# Nanobody Substitutions Against a Spirochaetota Carrier Domain

A serine at the start of a helix marks the binding site on this target, a carrier domain-containing protein from Spirochaetota. Hydrophobic helical side chains lie beside it, bordered by loops and polar residues.

Target sequence: MANSDDLKKIIVDIVKDSDVTINTINDDTILIGEDGLFFDSIDVLELIVEIEKKYGIKIKDNHIINEKFNTFKSLDEFITENAKK

Starting nanobody: QVQLQESGGGLVQPGGSLRLSCAASGSDYVILFTGWYRQAPGKQREQVATIEDSGSTNYADSVKGRFTISRDNAKNTVYLQMNSLKPEDTAVYYCNALYLSDSDRYETSWGQGTQVTVSS

The two are predicted to dock like this:
């Protein structure tokens, strides 16, 4: 999906790790949670802000972060369902 | 705003233990993440450990097996139990919280820091 590549670019730009590229991120990649790419709270904040800005989504509940930002697949599906045109 | 107060720092010998506390106050907000960060002189601040609202925890590789982050919801306090301390653990330790503000924005707050010194 076109959103999928754009989302991967956002993640790569925030994490700033040479081992993390568009090609290393797949559906099962853990973003937030144990062993996730985002365990620095500042990077998590940056991810939330960029998602809200890029896709016109407003996240008003920590429950959404806990459930939808867990894996790349769950986040991509959440964005597809909620993004504004 | 969430206000954070650290305590428990001090001077300790190598191999010793300390327990840091981060008390949250002045807030009705639900905190998504609470974490401990540290900064040694001349170095970049680095994450040490975090605990999520869900209860999930993460640790920097350099402290895994030696440090334990925990939360007491009744006291609105997050703890960092630091065991087997080494001279390289010497730093100012900061508490940080990520929360959803009443302006519908995610924000962070920092404590003022507490010094941990591990002297040989």
């Amino acid at each position: 999906m076109a959103n999928s590549d754009d989302l991967k670019k956002i993640i790569v730009d925030i994490v700033k790790d040479s081992d993390v590229t568009i090609n290393t991120i797949n559906d099962d990649t853990i973003l937030i949670g144990e062993d996730g790419l985002f365990f620095d709270s500042i990077d998590v904040l940056e991810l939330i802000v960029e998602i809200e800005k890029k896709y016109g989504i407003k996240i008003k509940d920590n429950h959404i972060i806990n459930e939808k930002f867990n894996t790349f697949k769950s986040l991509d599906e959440f964005i597809t369902e909620n993004a504004k045109k | 705003q969430v206000q954070l107060q650290e305590s428990g720092g001090g001077l300790v010998q190598p191999g010793g233990s300390l327990r840091l506390s981060c008390a949250a106050s002045g807030s009705d907000y639900v905190i998504l993440f609470t974490g401990w960060y540290r900064q040694a002189p001349g170095k970049q601040r680095e994450q040490v450990a975090t605990i999520e609202d869900s209860g999930s925890t993460n640790y920097a590789d350099s402290v895994k097996g030696r440090f334990t982050i925990s939360r007491d919801n009744a006291k609105n306090t997050v703890y960092l139990q630091m065991n087997s301390l080494k001279p390289e653990d010497t730093a100012v330790y900061y508490c940080n919280a990520l929360y959803l503000s009443d302006s519908d924005r995610y924000e962070t707050s920092w404590g003022q820091g507490t010094q941990v010194t591990v002297s040989s």

All structures and binding outcomes here were computer predictions, not measurements. Residues are numbered sequentially along each chain, without an antibody numbering scheme, and every substitution was in the binder.

Initially, the binder's framework Tyr37 hydrogen-bonded to that serine, target Ser41, while framework Gln47 lay against target Phe39. The binding loops, CDR1, CDR2 and CDR3, covered the surrounding surface. Each round modified the running best and was compared with it.

## Round 1: Leu100Met, Tyr106Thr and Thr108Arg

The Leu100Met, Tyr106Thr and Thr108Arg form of the binder was predicted to grip the target far less tightly. No reliable pose emerged, and the starting design remained the running best. In CDR3, Leu100 had rested on target Lys60 and Thr108 had grazed target Leu45. Tyr106 had packed against target Ile48 and Ile59 and hydrogen-bonded to Asn62, a span that threonine was probably too short to cover.

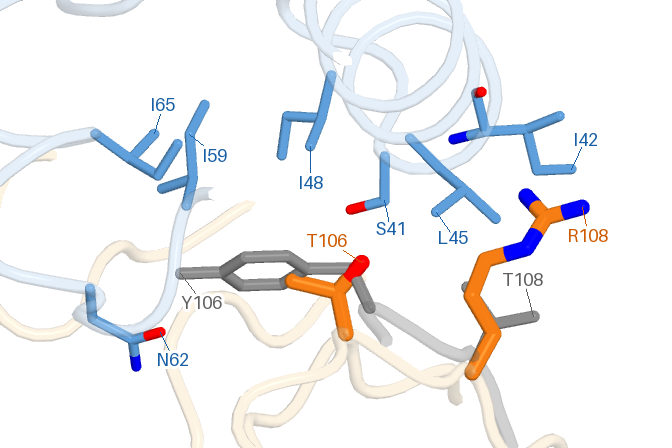
Tyr106Thr and Thr108Arg overlaid on the earlier pose near target Leu45, Ile48 and Asn62, with old side chains gray, new ones orange and target residues blue. Only one of the repeated predictions is pictured each time, with dashes for its possible hydrogen bonds; only those that persist from model to model count as bonds in the text.

## Round 2: Phe33Asn and Tyr106Phe

Following Phe33Asn and Tyr106Phe, predicted binding was sharply reduced, and the pair was dropped. The model could not place the binder with confidence. CDR1 Phe33 had covered target Ile32 and Val44, greasy side chains poorly suited to asparagine. Phenylalanine at 106 kept the ring but lacked tyrosine's hydrogen-bonding hydroxyl. Either change could have been responsible.

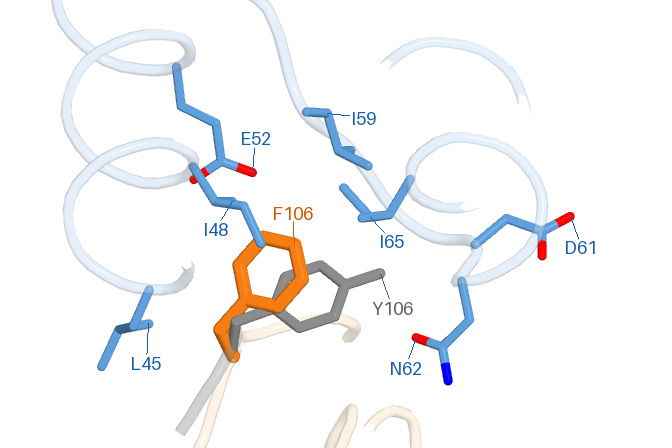
Tyr106Phe overlaid on the earlier pose beside target Ile48, Ile59 and Asn62.

## Round 3: Leu32Ile and Tyr106Ser

Put simply, Leu32Ile with Tyr106Ser made the binder stick far less tightly in the model, and neither was kept. The binding arrangement became uncertain. CDR1 Leu32 had leaned on target Asn62 and Ile65, and isoleucine merely moved its branch point. Serine at 106 removed an entire ring, plausibly the greater disturbance.

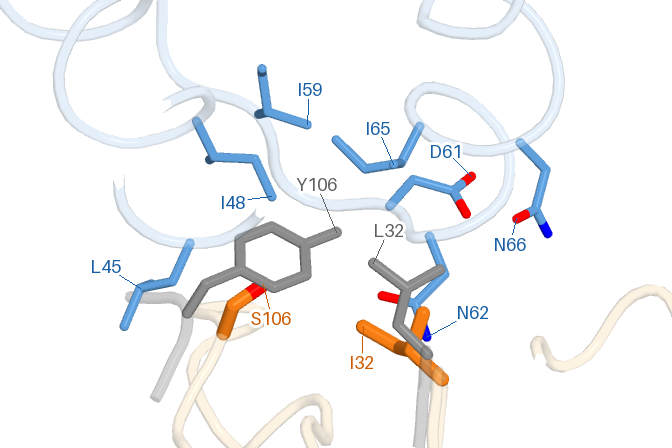
Tyr106Ser and Leu32Ile overlaid on the earlier pose near target Ile48, Asn62 and Ile65.

## Round 4: Ile31Glu, Asn96Val and Tyr106Ala

The form carrying Ile31Glu, Asn96Val and Tyr106Ala had a much weaker predicted grip and was discarded. Again there was no dependable pose. CDR1 Ile31 and CDR3 Asn96 had only brushed target Asn62 and Ser41, respectively, so suspicion fell mainly on the loss of Tyr106's packing and hydrogen bonds.

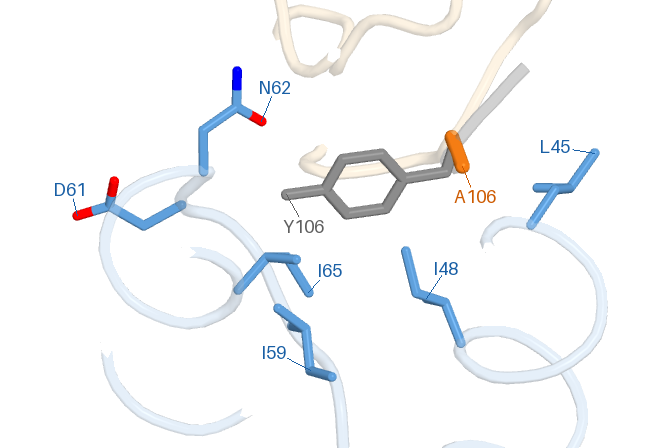
Tyr106Ala overlaid on the earlier pose among target Ile48, Ile59 and Asn62.

## Round 5: Ser54Asn and Tyr106Trp

Following Ser54Asn and Tyr106Trp, predicted binding was enhanced, and this design became the running best. CDR2 position 54 only skimmed target Asn66, before and after. Trp106 retained the packing on target Ile48 and Ile59, extended it to Asp61, Asn62 and Ile65, and traded the hydrogen bonds with Asn62 for one to the Ile59 backbone. Binder Asn96 also gained a hydrogen bond to target Ser41. Tryptophan's broad ring and NH donor offered the likeliest explanation, although it was not tested alone.

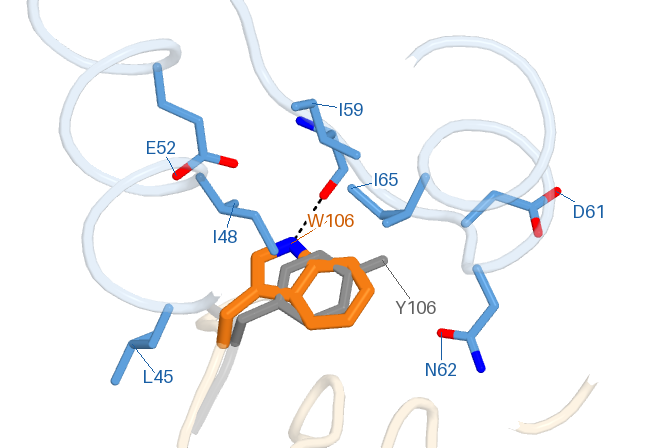
Tyr106Trp beside target Ile48, Ile59, Asp61, Asn62 and Ile65.

## Round 6: Phe33Ser and Asp104Ser

Phe33Ser with Asp104Ser was expected to make the binder stick much less tightly, so both were rejected. No convincing complex formed. Phe33 had packed on target Ile32, Ser41 and Val44, which a small polar serine would probably leave exposed. CDR3 Asp104 had made a backbone hydrogen bond to target Lys58 and a salt bridge with Lys60, the latter impossible for serine.

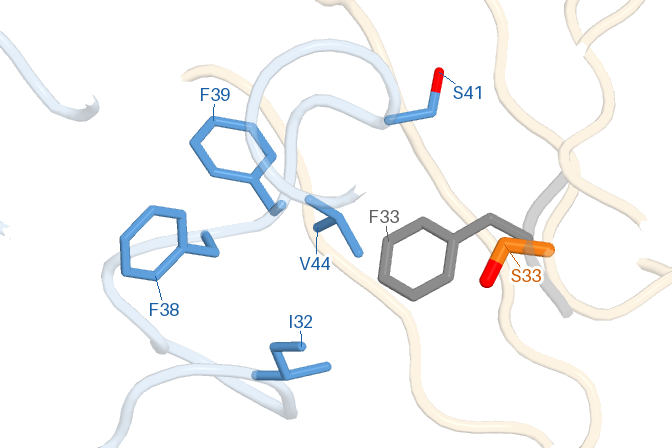
Phe33Ser overlaid on the earlier pose near target Ile32, Ser41 and Val44.

## Round 7: Leu32Phe and Leu100Ile

The Leu32Phe and Leu100Ile form was predicted to grip less tightly and was set aside. Phe32 met target Asn62 and Ile65 as leucine had, and Ile100 still lay against target Lys60. These unchanged partners did not explain the decline.

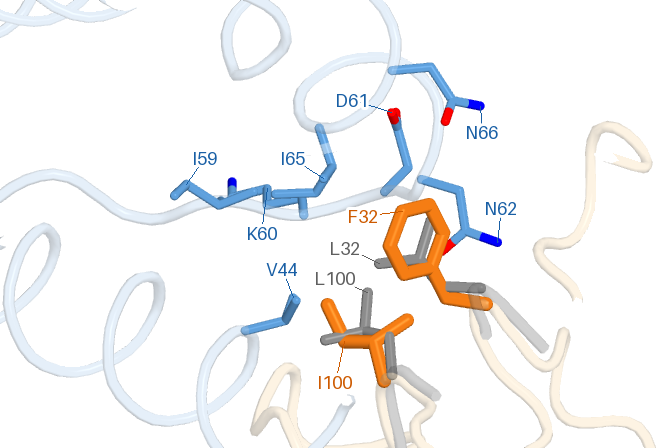
Leu32Phe and Leu100Ile with target Lys60, Asn62 and Ile65.

## Round 8: Phe33Tyr and Asn58Trp

Following Phe33Tyr and Asn58Trp, modelled binding was reduced, and the running best stood. Tyr33 preserved the packing on target Ile32, Ser41 and Val44. In CDR2, Asn58 had touched target Glu34 and Phe39, whereas Trp58 reached only Phe39. New contacts from binder residues 30 and 31 to target Asn62, and from Thr108 to target Leu45, did not compensate. The added hydroxyl or the bulky tryptophan may have fitted poorly.

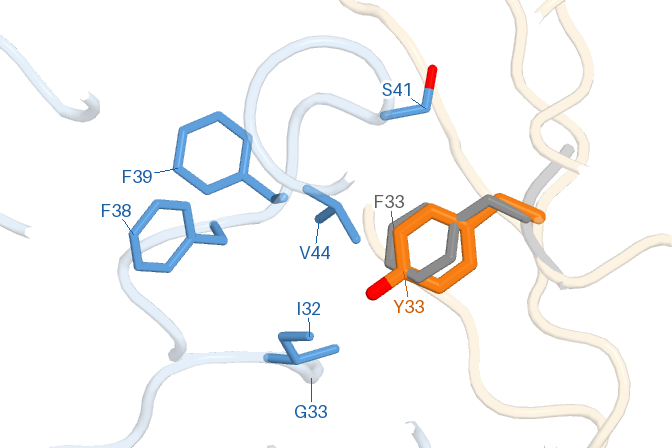
Phe33Tyr near target Ile32, Ser41 and Val44.

## Round 9: Phe33Ile and Thr108Tyr

Put simply, Phe33Ile with Thr108Tyr made the binder stick far less tightly in the prediction, and both were abandoned. The binder docked differently, with residue 33 leaving target Ile32 and Val44 for Ile42 and Leu45 while still touching Ser41. Thr108 had been marginal, but Tyr108 packed on target Leu45, Ile48, Val49, Glu52 and Ile65 and hydrogen-bonded to Glu52. Its ring may have been too large for the original arrangement, so these contacts came with a less favorable pose.

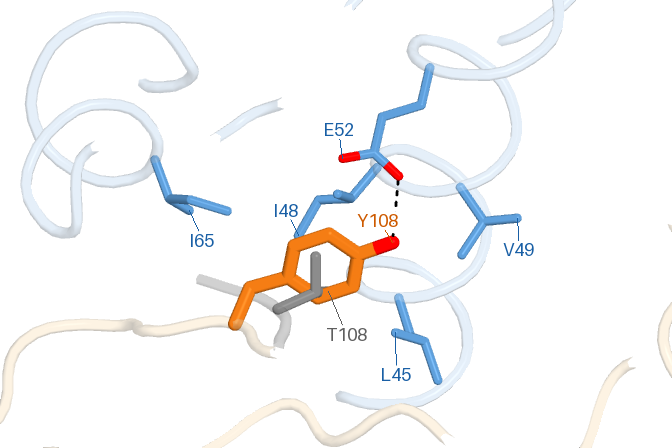
Thr108Tyr near target Leu45, Ile48 and Glu52, with the old binder overlaid on the new pose.

## Round 10: Leu100Asp and Asp104Gly

The Leu100Asp and Asp104Gly form had a far weaker computed grip and was not retained. Its placement was unresolved. Both original residues had packed against target Lys60, with Asp104 also pairing with its charge. Aspartate at 100 offered a replacement charge but was probably a poor partner for the lysine's hydrocarbon stem.

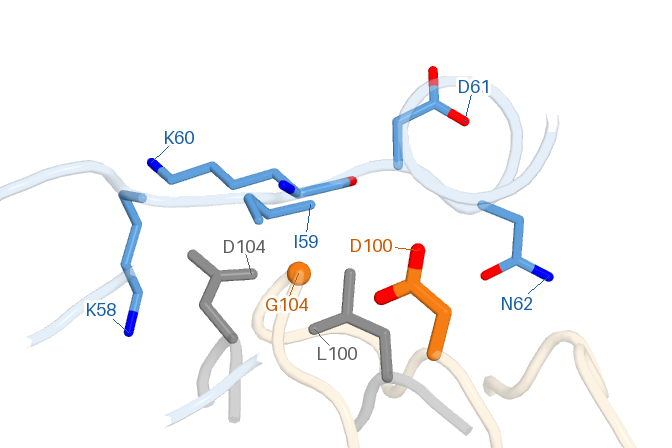
Asp104Gly and Leu100Asp overlaid on the earlier pose near target Lys58 and Lys60.

## Round 11: Leu32Asp and Thr108Ser

Following Leu32Asp and Thr108Ser, predicted binding fell steeply, and the pair was discarded. Asp32 kept contact with target Asn62 but lost Ile65, while Ser108 merely grazed target Leu45. Binder Asn54 gained packing on target Asn66, but binder Asp53 lost its hydrogen bonds to target Asn62 and Asn66. A charge at this partly hydrophobic spot may have upset both the packing and the neighboring polar bonds.

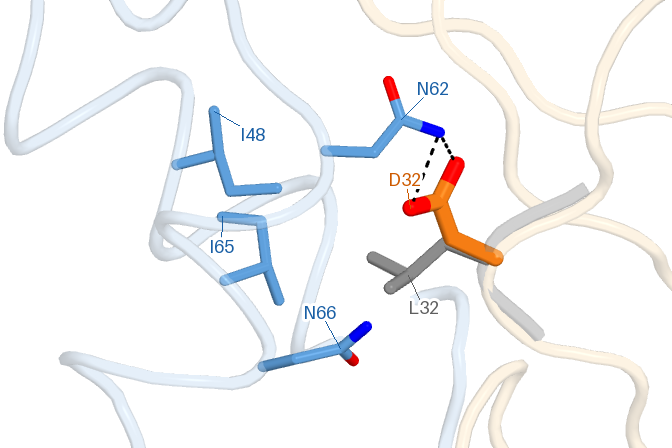
Leu32Asp beside target Asn62, Ile65 and Asn66.

## Round 12: Val30Ser and Phe33Met

Val30Ser with Phe33Met made the binder stick more tightly in the model, giving a new running best. CDR1 Val30 had bonded to target Asn62 through its backbone, whereas Ser30 did so through its side chain. Met33 gave up target Ile32 but kept Ser41 and Val44. Binder Ile31 gained a backbone hydrogen bond to target Asn62, and Thr108 settled onto target Leu45. Flexible, nonpolar methionine and the new hydroxyl may together have seated the loop better.

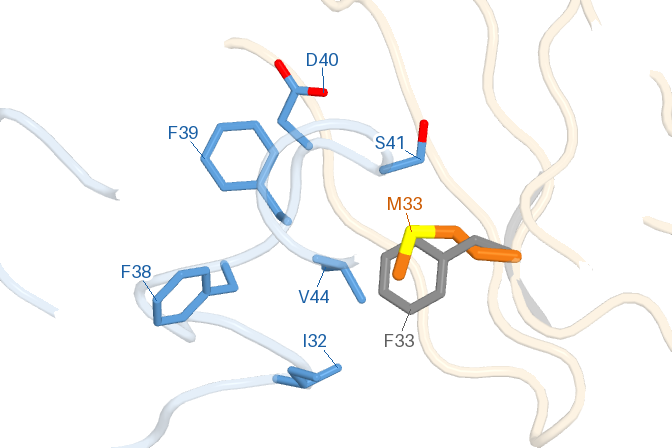
Phe33Met near target Ile32, Ser41 and Val44.

## Round 13: Ser30Gly and Asn96Tyr

The Ser30Gly and Asn96Tyr form was expected to grip far less tightly and was rejected. No trustworthy pose was found. Ser30 and Asn96 had hydrogen-bonded to target Asn62 and Ser41, respectively. Glycine removed the former's hydroxyl, and tyrosine probably crowded the space around the target serine.

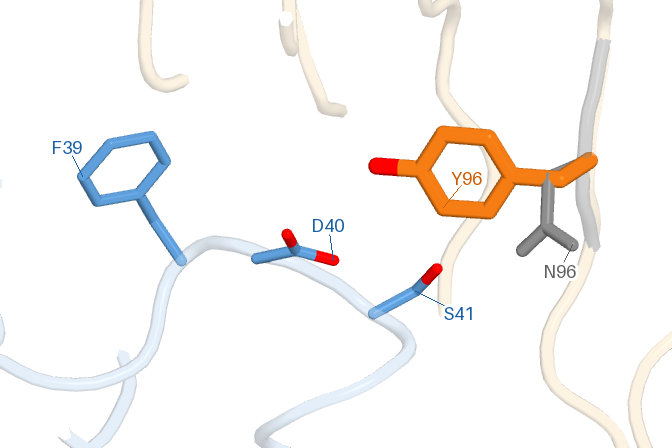
Asn96Tyr overlaid on the earlier pose beside target Phe39, Asp40 and Ser41.

## Round 14: Asp53Thr, Trp106Val and Thr108Asn

Following Asp53Thr, Trp106Val and Thr108Asn, computed binding was greatly reduced, and none was kept. The docking became uncertain. CDR2 Asp53 had hydrogen-bonded to target Asn62 and Asn66, and Thr108 had packed on target Leu45. Valine, though hydrophobic, could hardly reproduce Trp106's reach from target Ile48 to Ile65 or its bond to the Ile59 backbone.

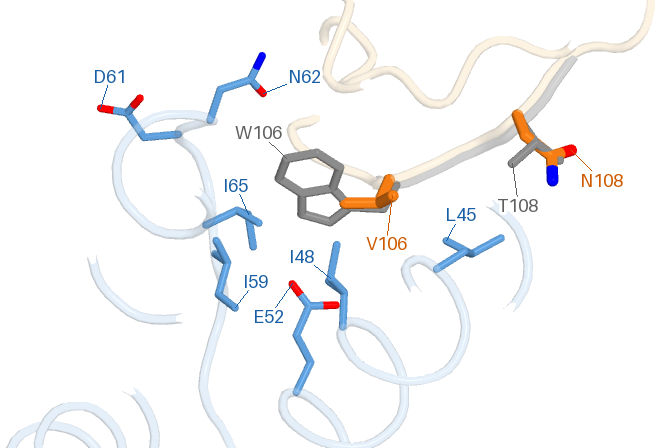
Trp106Val and Thr108Asn overlaid on the earlier pose near target Leu45, Ile48, Ile59 and Ile65.

## Round 15: Leu32Phe, Asp102Gly and Thr108Val

Put simply, Leu32Phe, Asp102Gly and Thr108Val gave a binder predicted to stick more tightly, and it became the running best. Phe32 added target Ile32 to its contacts with Asn62 and Ile65. Val108, with a methyl in place of threonine's hydroxyl, extended its packing from target Leu45 to Ser41 and Ile42. CDR3 position 102 had no lasting contact in either form. Better hydrophobic coverage probably helped. Phe32 had missed target Ile32 in round 7, so any benefit may have depended on its neighbors, now including Met33.

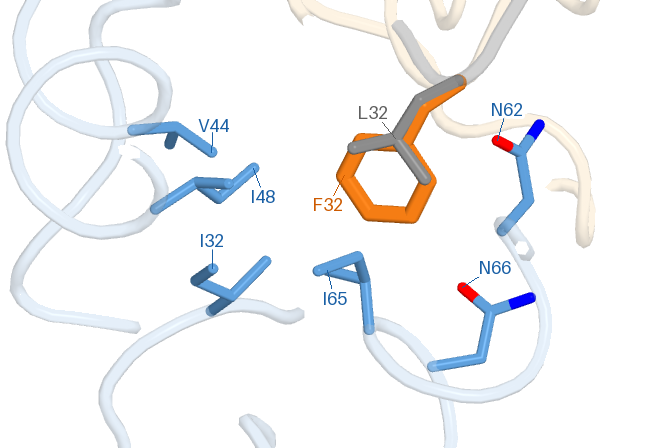
Leu32Phe among target Ile32, Asn62 and Ile65.

## Round 16: Met33Phe and Val108Ala

The Met33Phe and Val108Ala form had a much looser predicted grip and was dropped. Phe33 kept target Ser41 and reached Ile32 and Asp40 but lost Val44, while Ala108 scarcely reached target Ile42 and Leu45. Binder Gln47 and Asn58 slipped off target Phe39 toward nearby loop residues. Adjacent phenylalanines at 32 and 33 may have crowded each other, and alanine probably left a gap.

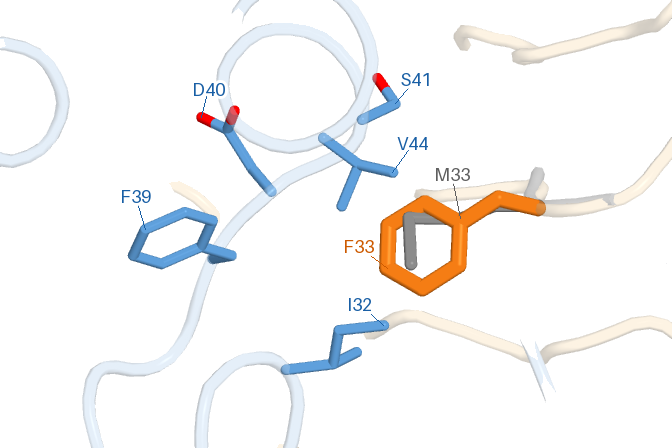
Met33Phe near target Ile32, Asp40, Ser41 and Val44.

## Round 17: Asp104Gly and Glu107Ser

Following Asp104Gly and Glu107Ser, predicted binding was essentially unaltered, and the running best stayed. Gly104 lost the packing and salt bridge with target Lys60 and only brushed Lys58. CDR3 position 107 remained at the fringe of target Leu45. The salt bridge appeared dispensable, perhaps because water competed for its charges.

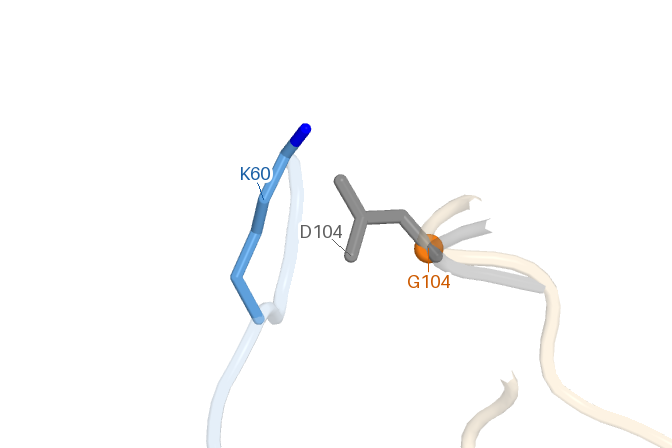
Asp104Gly beside target Lys60.

## Round 18: Glu52Asn, Ser101Asp and Asp104Gly

Glu52Asn, Ser101Asp and Asp104Gly left the binder sticking about as tightly in the model and were not adopted. CDR2 position 52 lost its hydrogen bond to the target Gly33 backbone, and CDR3 position 101 still had no steady partner. Gly104 gave up target Lys60 for a backbone hydrogen bond to Lys58. Binder Asn54 gained a bond to target Asn66, while Val108 lost target Ser41. These exchanges may have balanced out.

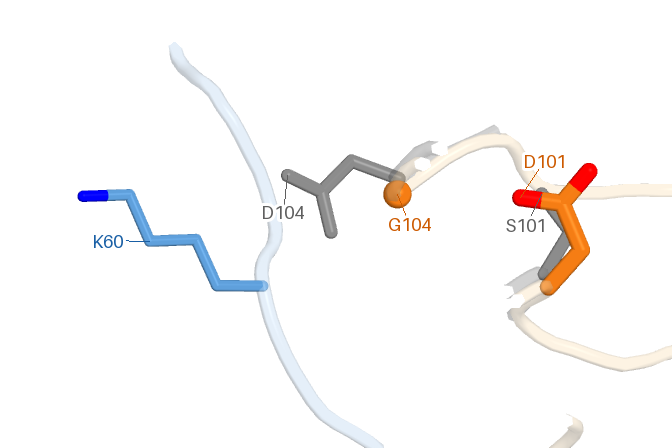
Asp104Gly and Ser101Asp with target Lys60.

## Round 19: Asp28Gly and Asp104Gly

The Asp28Gly and Asp104Gly form was predicted to grip about as tightly, leaving the running best in place. CDR1 position 28 had no stable contact before or after. Gly104 lost its hold on the target, while binder Thr50 gained a hydrogen bond to the target Phe39 backbone. This repeated tolerance of glycine suggested that the changes at 33 and 100 mattered more in rounds 6 and 10.

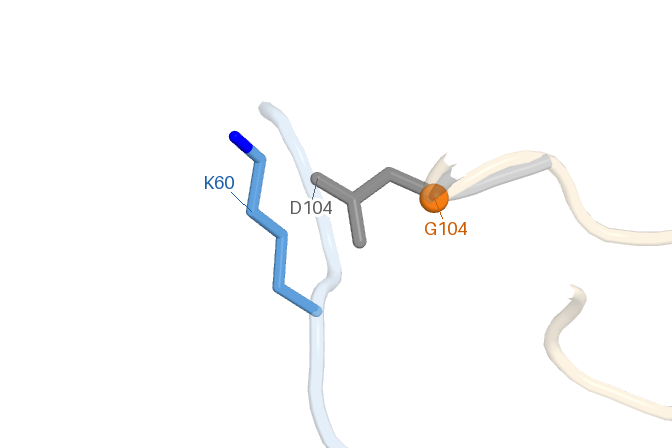
Asp104Gly near target Lys60.

## The resulting design

The overall best came from round 15 and carried Val30Ser, Leu32Phe, Phe33Met, Ser54Asn, Asp102Gly, Tyr106Trp and Thr108Val. It was predicted to bind far better than the starting design, with a confidently modelled interface.

Final nanobody: QVQLQESGGGLVQPGGSLRLSCAASGSDYSIFMTGWYRQAPGKQREQVATIEDNGSTNYADSVKGRFTISRDNAKNTVYLQMNSLKPEDTAVYYCNALYLSGSDRWEVSWGQGTQVTVSS

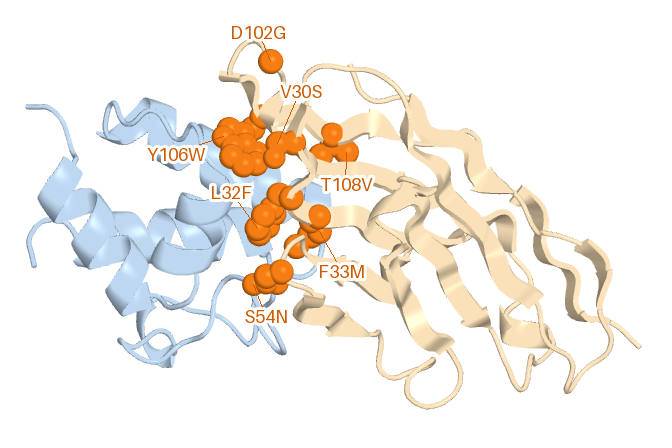
The final complex, with the target pale blue, the binder pale orange and side chains differing from the start shown as orange spheres.

## What the target wanted from a binder

Because substitutions came in groups, individual preferences were inferences. The predictions favored tryptophan at binder position 106, covering target Ile48, Ile59 and Ile65 and bonding to the Ile59 backbone. They also favored compact, nonpolar Val108 against target Ile42 and Leu45, and Phe32 paired with flexible Met33 over target Ile32, Val44 and Ile65. Binder Leu98, Leu100 and Trp110 completed the hydrophobic packing.

Polar partners surrounded this core. Binder Tyr37 and Asn96 bonded to target Ser41, Ser30 and Asp53 engaged target Asn62, and Asn58 bonded to the backbone of target Gly33 and Asp35. The salt bridge from binder Asp104 appeared optional.

The predictions disfavored designs with small residues at binder position 106, small polar ones at 33, aspartate at 32 or 100, or large rings at 58, 96 or 108. They favored side chains sized to cover the target's hydrophobic surface while leaving room for the hydrogen bonds around it.